# Supplementary Note: Heavy- and Light-Chain Substitutions in an Antibody Fv against a Helix-Turn-Helix Transcriptional Regulator

The target is a helix-turn-helix transcriptional regulator from Levilactobacillus brevis, possibly one domain of the full protein.

Target sequence: MELAEIIGENLRVLMAISKIRVGELSTKSGISRNTITTLRKGKFKMIQTKSLQRLADCLNVTVAQLVTPFKEE

Starting antibody Fv, heavy and light chains: VH: QVQLQQSGAELVKPGASVKISCKASGYKFKYHRINWVKQRPGKGLEWIGQILALIDNANYNGKFKGKATLTADKSSSTAYMQFSSLTSEDSAVYFCARYGDSEGKSFQYWGQGTTLTVSS VL: DIQMTQTTSSLSASLGDRVSISCRASQDVIDFLNWYQQKPDGTVKLLIHYANQRASGVPSRFSGSGFGTDYSLTITNLEQEDIATYFCQQYFGNPRTFGAGTKLEIK

Backbone model:
Amino acid sequence: MELAEIIGENLRVLMAISKIRVGELSTKSGISRNTITTLRKGKFKMIQTKSLQRLADCLNVTVAQLVTPFKEE
Amino acid sequence: QVQLQQSGAELVKPGASVKISCKASGYKFKYHRINWVKQRPGKGLEWIGQILALIDNANYNGKFKGKATLTADKSSSTAYMQFSSLTSEDSAVYFCARYGDSEGKSFQYWGQGTTLTVSS
Amino acid sequence: DIQMTQTTSSLSASLGDRVSISCRASQDVIDFLNWYQQKPDGTVKLLIHYANQRASGVPSRFSGSGFGTDYSLTITNLEQEDIATYFCQQYFGNPRTFGAGTKLEIK
């Protein structure tokens, strides 16, 4: 699985677990709704390192957790 | 039906440590954060932190870092909160709580509370 | 930390009355605000989420309103079971924080 796909899936899962919708995440992270929607699709080619850190902070995870596939055990 | 069952009341001496449990049932434990809340009489409510068992991820209110440690055991569907170096300021009722399925980031499900008394 | 202020610590009202409980945040919380009810036996119930959305099973006589820094919980047709302490809670900032509570008594 490519990195963009991992980040996209983890965003979708963590947003559902954390009960945070695109609007709230956009407001708290300062990242546009369109950018968040694109990131959630997992088809993007690049992401700013500060955006990655802001998303991790808002979701209460580390960047490492955001970029690593979740274990299913 | 979602249920959160907490361990019983604790009476401890200053300087001791204690571990409070919150056993979950009626849902897939590892996919839902367990939150912990402190209530002292007349002082209202304070959020302590949360644990997500799926990735062993704990997050703390900075006020409680170094005081409380949150863990979870997926196999027993149980979250734990451990205190160290207890003082009288730690005497309180402690709740575990979980978000609702349709209520956003609000605590729809609550444990019954665990009373901790720190007395010399 | 975002401070939540409920200036009224205790409130007395009659059955059938309308009451409003105020909650002020130290900064704009953009409707990321919950209301909880704690009964005298200590049990806690979610009443309102996202400033004005009633939680499942909550009677329509409970309503939330406000925006920015100023929020209110309104209870109409007060009933005996409404004797409780009411807490606001913001979840815009980290950590999430609660007001000190407003105790409602029926007289």

All structures and binding outcomes described here are computed from modeled complexes of target and binder, not measured. Residues are numbered sequentially along each chain.

## 1. Heavy L52K, heavy L54Y and heavy G104R

This round makes three heavy-chain substitutions. In CDR-H2, Leu52 packs against target Ile17, while Leu54 only grazes target Ile17, Phe70 and Lys71. In CDR-H3, Gly104 lies at the edge of target Lys19.

With all three in place, predicted binding to the target gets much worse, and the parent sequence is kept. The model gives no trustworthy placement for the new side chains, so their contacts cannot be read. A likely contributor is L52K, which sets a charged side chain where a greasy one met Ile17, but the three effects cannot be separated.

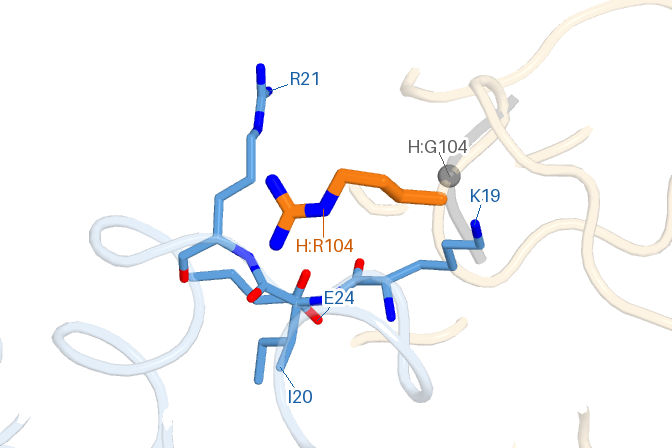
Close-up of heavy G104R laid onto the earlier design's pose, with the old side chain gray, the new one orange and target residues Lys19, Ile20, Arg21 and Glu24 blue. Here and below, any dashes link polar atoms that lie close in one sampled model; the text counts only contacts that most of the models share.

## 2. Heavy Y31K and light F32L

One substitution falls in each chain. Heavy Tyr31, in CDR-H1, hydrogen-bonds to target Glu72. Light Phe32, in CDR-L1, lies against target Glu24 and Lys28.

Carrying Y31K and F32L, the binder is predicted to be impaired in binding relative to the parent sequence, which therefore stands. Neither new side chain has a dependable modeled position. Leucine is smaller than phenylalanine and lacks its aromatic ring, so it may cover the target helix less well; the share due to Y31K remains unknown.

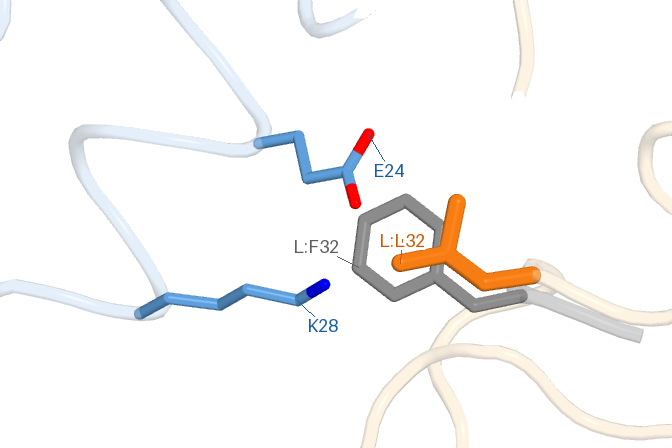
Close-up of light F32L, with target residues Glu24 and Lys28.

## 3. Heavy N59E

Heavy Asn59, in CDR-H2, packs against target Asn60, and its side chain hydrogen-bonds to that residue's backbone. The substitution replaces its neutral amide with a longer, negatively charged acid.

The N59E mutant should bind the target less avidly than the parent sequence, according to the prediction, and is not carried forward. The pose of Glu59 is too uncertain to describe. The added charge and length probably make it a poor stand-in for the amide.

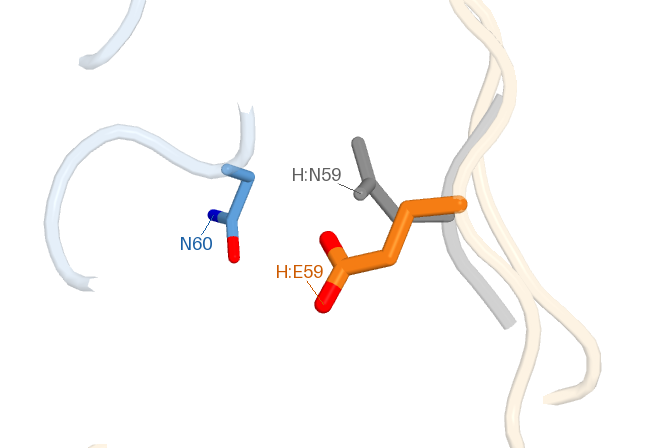
Close-up of heavy N59E, with target residue Asn60.

## 4. Heavy L54F and heavy K105R

Heavy Leu54, in CDR-H2, still makes only glancing contact with target Ile17, Phe70 and Lys71. Heavy Lys105, in CDR-H3, packs on target Lys19 and sits close to the like charge of target Lys28.

If L54F and K105R are applied together, predicted binding goes up, and the double mutant becomes the new parent sequence. Phe54 packs on Ile17 and Phe70. Arg105 forms a salt bridge with target Glu24, hydrogen-bonds to the backbone of Ser18 and packs on Lys19 and Ile20, although Lys28 remains an unfavorable neighbor. Elsewhere, heavy Asp101 gains a salt bridge with target Lys19, and heavy Tyr31 loses its bond to Glu72. The new pairing of opposite charges at Glu24 may help, but the round does not show which substitution matters more.

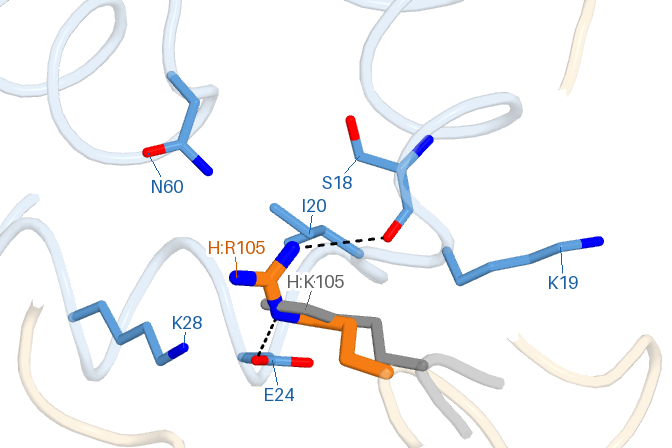
Close-up of heavy K105R, with target residues Ser18, Lys19, Ile20, Glu24, Lys28 and Asn60.

## 5. Heavy L52F and light F32W

Both substitutions enlarge a side chain. Heavy Leu52 packs on target Ile17. Light Phe32 now covers target Glu24, Thr27 and Lys28.

From what the model says, this pair likely diminishes binding by a wide margin, and the parent sequence is retained. Neither Phe52 nor Trp32 settles into a reliable pose. Both positions already hold packed side chains, so the extra bulk may be hard to accommodate, though the pair leaves open which position suffers.

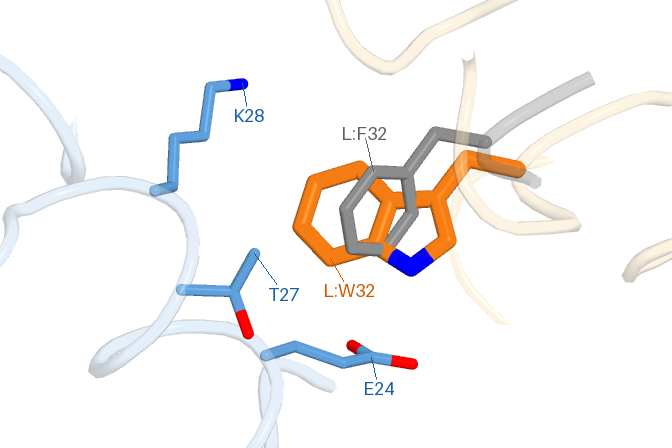
Close-up of light F32W, with target residues Glu24, Thr27 and Lys28.

## 6. Heavy F54R and light Y91W

Heavy Phe54 packs on target Ile17 and Phe70. Light Tyr91, in CDR-L3, meets target Lys28 through a hydrogen bond from its own backbone rather than its side chain.

If F54R and Y91W are introduced into the binder, predicted binding to the target weakens greatly; the parent sequence remains in place. The modeled positions of both replacements are unreliable. Arginine brings a charge to a greasy patch, a plausible cost, but Y91W could also contribute.

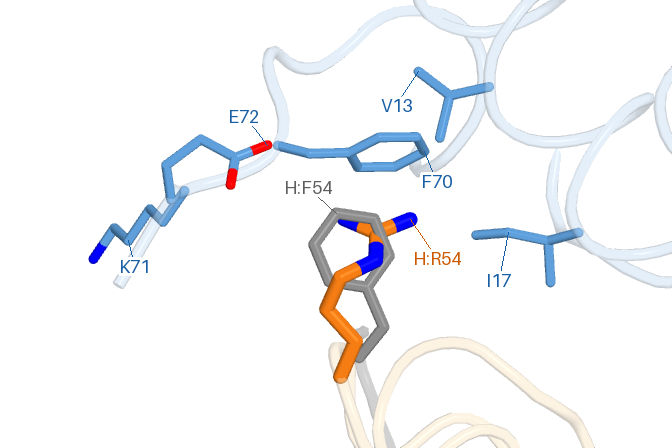
Close-up of heavy F54R laid onto the earlier design's pose, with target residues Val13, Ile17, Phe70, Lys71 and Glu72.

## 7. Heavy E103D

Heavy Glu103, in CDR-H3, has no lasting contact with the target. The substitution keeps its negative charge and shortens the side chain.

With E103D, predicted binding stays about where it was, and the parent sequence is not replaced. Asp103 also makes no steady contact, which probably explains the small effect. The modeled hydrogen bond between heavy Arg33 and target Ser18 disappears without an evident penalty.

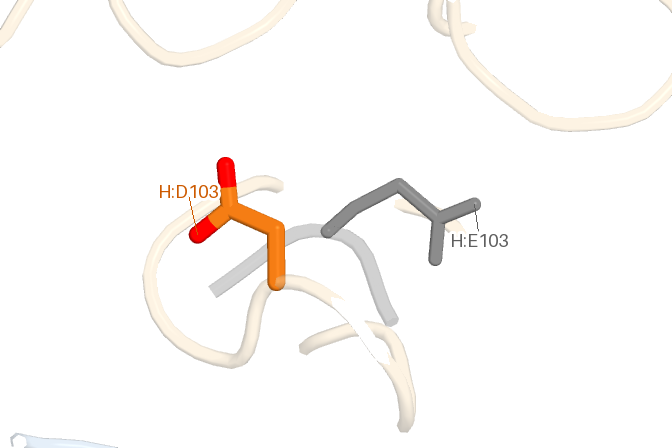
Close-up of heavy E103D, where no target residue is close enough to be drawn.

## 8. Light F32L

This substitution, seen earlier beside Y31K, is now made alone. Light Phe32 packs on target Glu24, Thr27 and Lys28.

Carrying F32L, the binder is again predicted to be impaired in binding relative to the parent sequence, and the phenylalanine stays. Leu32 keeps only the contact with Glu24, consistent with a smaller, non-aromatic side chain covering less of the helix. The surroundings shift too: heavy Arg105 packs on Ser18 and light Phe92 gains a backbone hydrogen bond to Lys28, while light Tyr91 loses its own. Heavy Arg33 releases Ser18, and heavy Asp101 loses its salt bridge with Lys19.

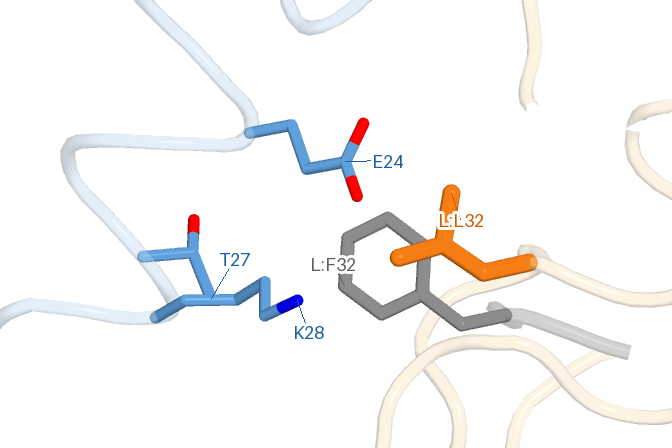
Close-up of light F32L, with target residues Glu24, Thr27 and Lys28.

## 9. Light F92W

Light Phe92, in CDR-L3, packs on target Lys28. Tryptophan is also aromatic, but larger.

The F92W mutant should bind the target more avidly than the parent sequence, by prediction, and takes its place. Trp92 spans Thr27 and Lys28, and its backbone hydrogen-bonds to Lys28. Its broader aromatic surface is a likely reason for the gain. Heavy Arg105 also packs on Ser18. These contacts come despite the loss of heavy Arg33's bond to Ser18, heavy Asp101's salt bridge with Lys19 and light Ile30's packing on Thr27.

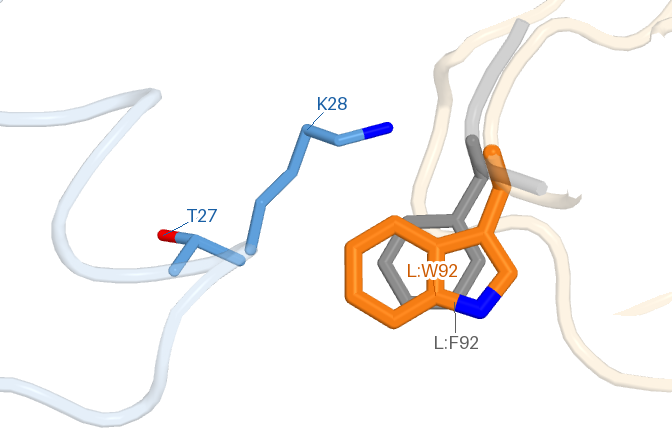
Close-up of light F92W, with target residues Thr27 and Lys28.

## 10. Light N94L

Light Asn94, also in CDR-L3, has no steady contact with the target. The substitution exchanges a polar side chain for a greasy one.

If N94L is applied to the binder, predicted binding goes down, so the parent sequence continues. Leu94 merely brushes target Asn60, a polar residue that offers a greasy side chain little. Heavy Arg105 also stops packing on Ile20. These small changes do not fully account for the result.

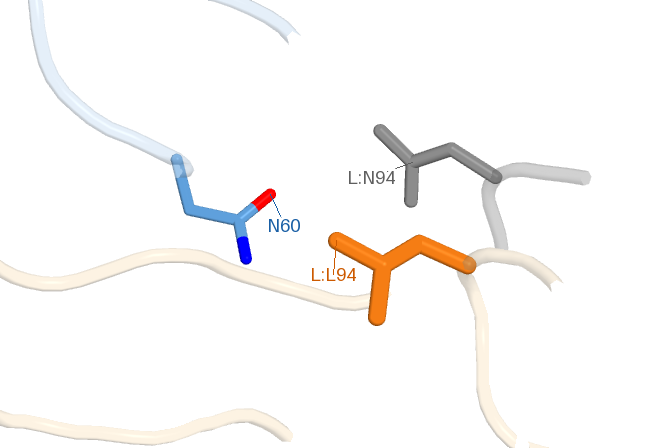
Close-up of light N94L, with target residue Asn60.

## 11. Heavy Y31R, heavy R33Y and heavy S102G

Three heavy-chain positions change. In CDR-H1, Tyr31 lightly touches target Ile17, and the side chain of Arg33 hydrogen-bonds to the backbone of target Leu59. In CDR-H3, Ser102 makes no steady contact.

From what the model says, the trio likely enhances binding, and it becomes the parent sequence. Tyr33 gives up the bond to Leu59 and packs on Ile17, where an aromatic side chain plausibly suits a greasy neighbor. Arg31 still only touches Ile17. The backbones of Gly100, Asp101 and Gly102 all hydrogen-bond to target Lys19, and heavy Glu103 now forms a salt bridge with target Arg21. In exchange, heavy Asn57 loses its bond to Gln65 and heavy Arg105 its packing on Ile20. The gain belongs to the group, not to any one member.

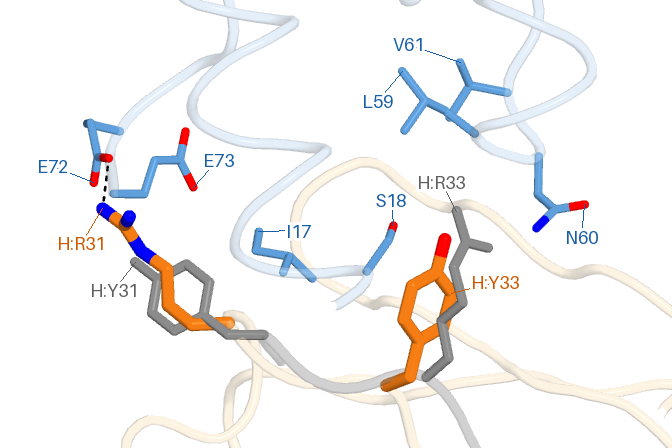
Close-up of heavy R33Y and heavy Y31R, with target residues Ile17, Ser18, Leu59, Asn60, Val61, Glu72 and Glu73.

## 12. Light N94L

The same substitution is made in the new parent sequence, where light Asn94 makes slight contact with target Asn60.

If N94L is introduced into this binder, predicted binding to the target weakens severely, and asparagine is kept. Leu94 touches Asn60 no more firmly than before, and heavy Tyr99 loses its packing on Lys19. Leucine's poor match to a polar neighbor may contribute, but the contacts do not explain so large a drop.

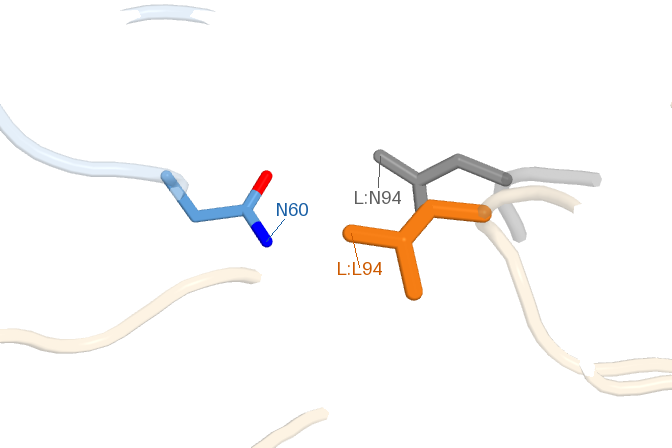
Close-up of light N94L in the later parent sequence, with target residue Asn60.

## 13. Heavy N57S

Heavy Asn57, in CDR-H2, uses its side chain to hydrogen-bond to the backbone of target Asn60. Serine is also polar, but shorter.

With N57S, predicted binding gets far worse, and the parent sequence holds. Ser57 is left with weak contact to Asn60 and Gln65, and the hydrogen bond is gone. The shorter side chain probably cannot replace what asparagine provides.

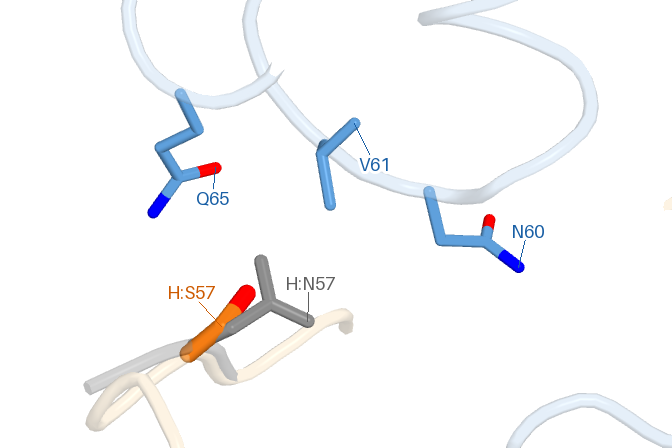
Close-up of heavy N57S, with target residues Asn60, Val61 and Gln65.

## 14. Heavy F54L

Heavy Phe54 now packs on target Val13, Ile17 and Phe70. The substitution restores the leucine found here in the starting design, but beside the newer CDR-H1 and CDR-H3 residues.

Carrying F54L, the binder is predicted to be improved in binding relative to the parent sequence, and it is carried forward. Leu54 packs only on Phe70, so the contacts listed do not explain the gain. The smaller side chain may fit better now that heavy Tyr33 also covers Ile17, but this is tentative.

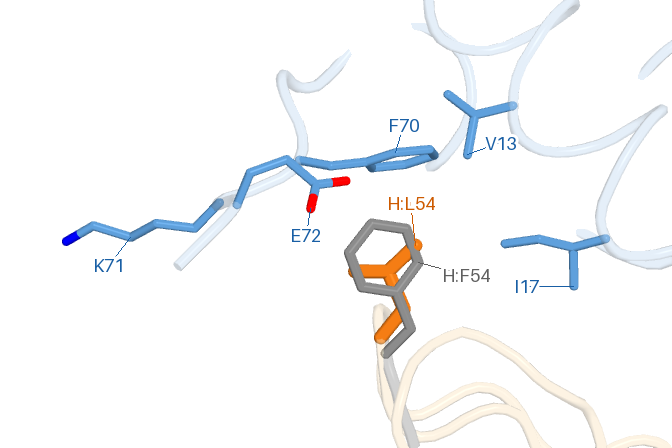
Close-up of heavy F54L, with target residues Val13, Ile17, Phe70, Lys71 and Glu72.

## 15. Heavy G100Q, light Q53R and light N94L

Heavy Gly100, in CDR-H3, hydrogen-bonds to target Lys19 through its backbone. Light Gln53, in CDR-L2, has no steady contact, and light Asn94 lightly touches target Asn60.

The triple mutant should bind the target less avidly than the parent sequence, by prediction, and is set aside. Gln100 preserves the backbone bond, Arg53 finds no steady partner, and Leu94 packs on Asn60. Meanwhile, heavy Asn59 loses its packing on Asn60, heavy Tyr99 its packing on Lys19, and heavy Asp101 its backbone bond to Lys19. N94L is also unfavorable when made alone, so it may account for much of the loss; the other two remain unresolved.

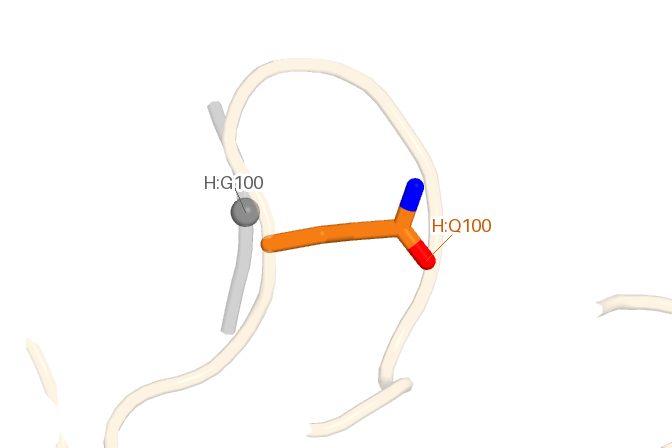
Close-up of heavy G100Q, where no target residue is close enough to be drawn.

## 16. Heavy E103K

Heavy Glu103 now packs on target Arg21 and forms a salt bridge with it. The substitution reverses the charge.

If E103K is applied to the binder, predicted binding goes down sharply, and glutamate remains. Lys103 has no well-defined pose. Loss of the salt bridge, with a positive charge placed near Arg21, is the likely reason.

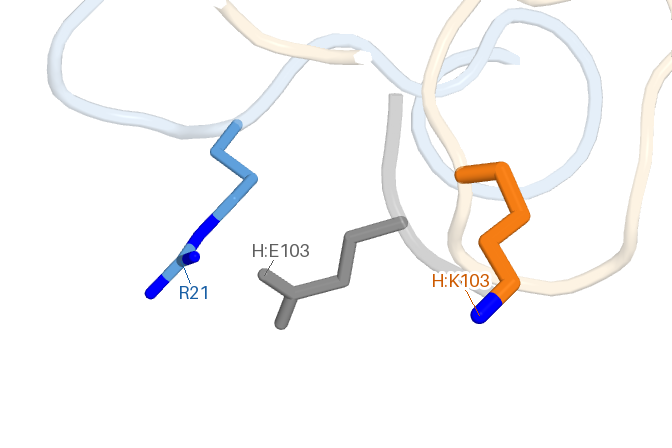
Close-up of heavy E103K laid onto the earlier design's pose, with target residue Arg21.

## 17. Heavy K28R

Heavy Lys28, in CDR-H1, makes no steady contact with the target. Arginine preserves its positive charge.

From what the model says, K28R likely has no appreciable effect on binding, so the parent sequence is unchanged. Arg28 also lacks steady contact, which fits the flat outcome.

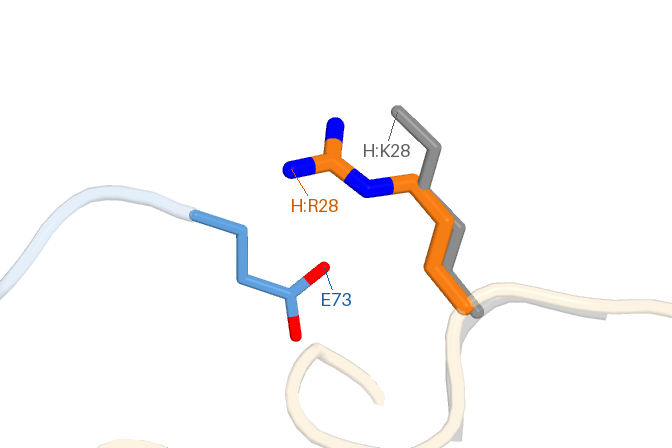
Close-up of heavy K28R, with target residue Glu73.

## The best design and what this target wants

The best design is the one reached with heavy F54L in round 14, and it is predicted to bind far better than the starting design. It differs from that start by heavy Y31R, R33Y, S102G and K105R, and light F92W; heavy position 54 is leucine in both.

Final heavy and light chains: VH: QVQLQQSGAELVKPGASVKISCKASGYKFKRHYINWVKQRPGKGLEWIGQILALIDNANYNGKFKGKATLTADKSSSTAYMQFSSLTSEDSAVYFCARYGDGEGRSFQYWGQGTTLTVSS VL: DIQMTQTTSSLSASLGDRVSISCRASQDVIDFLNWYQQKPDGTVKLLIHYANQRASGVPSRFSGSGFGTDYSLTITNLEQEDIATYFCQQYWGNPRTFGAGTKLEIK

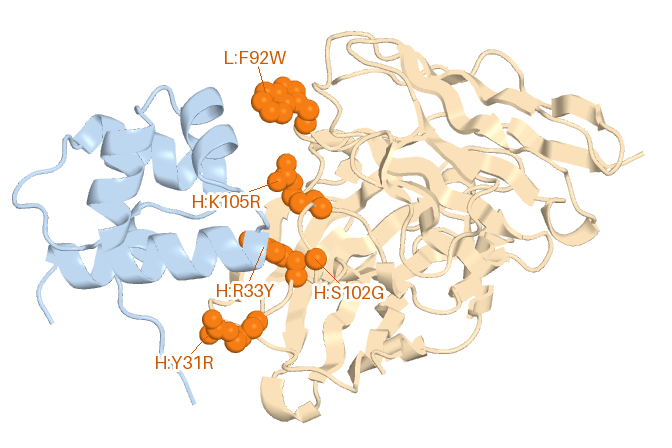
The whole final complex, with the target pale blue, the binder pale orange and the side chains that differ from the start shown as orange spheres.

The predictions favor a binder that covers the greasy patch around target Ile17 and Phe70 with fitted, uncharged side chains. Heavy Tyr33 and Leu52 pack on Ile17, while heavy Leu54 and Ile55 pack on Phe70. Lysine or phenylalanine at heavy 52, and arginine at heavy 54, appear only in losing combinations, so caution there is reasonable but not proven. At heavy 54, the preference between leucine and phenylalanine may depend on the neighbors.

At the target's Asn60 loop, heavy Asn57 and Asn59 deserve to be kept: both side chains hydrogen-bond to the Asn60 backbone, and the single substitutions N57S and N59E are unfavorable. Light Asn94 is also best left polar, since leucine is unfavorable in both parent sequences where it is tried alone.

Charge should complement the target. Heavy Arg105 pairs with Glu24, heavy Glu103 with Arg21, and heavy Arg31 with Glu72 in the final model. E103K supports keeping an acid near Arg21; the benefits of Arg31 and Arg105 are less certain because each arrived with other changes. The backbones of heavy Gly100, Asp101 and Gly102 hold Lys19, so this loop's shape probably matters as well as its side chains.

Along the helix bearing Glu24, Thr27 and Lys28, aromatic residues are favored at two light-chain positions: phenylalanine at 32, where leucine is too small, and tryptophan at 92. Tryptophan at light 32 is discouraged only by a paired test. Conservative changes at positions without steady contact, such as heavy K28R, promise little.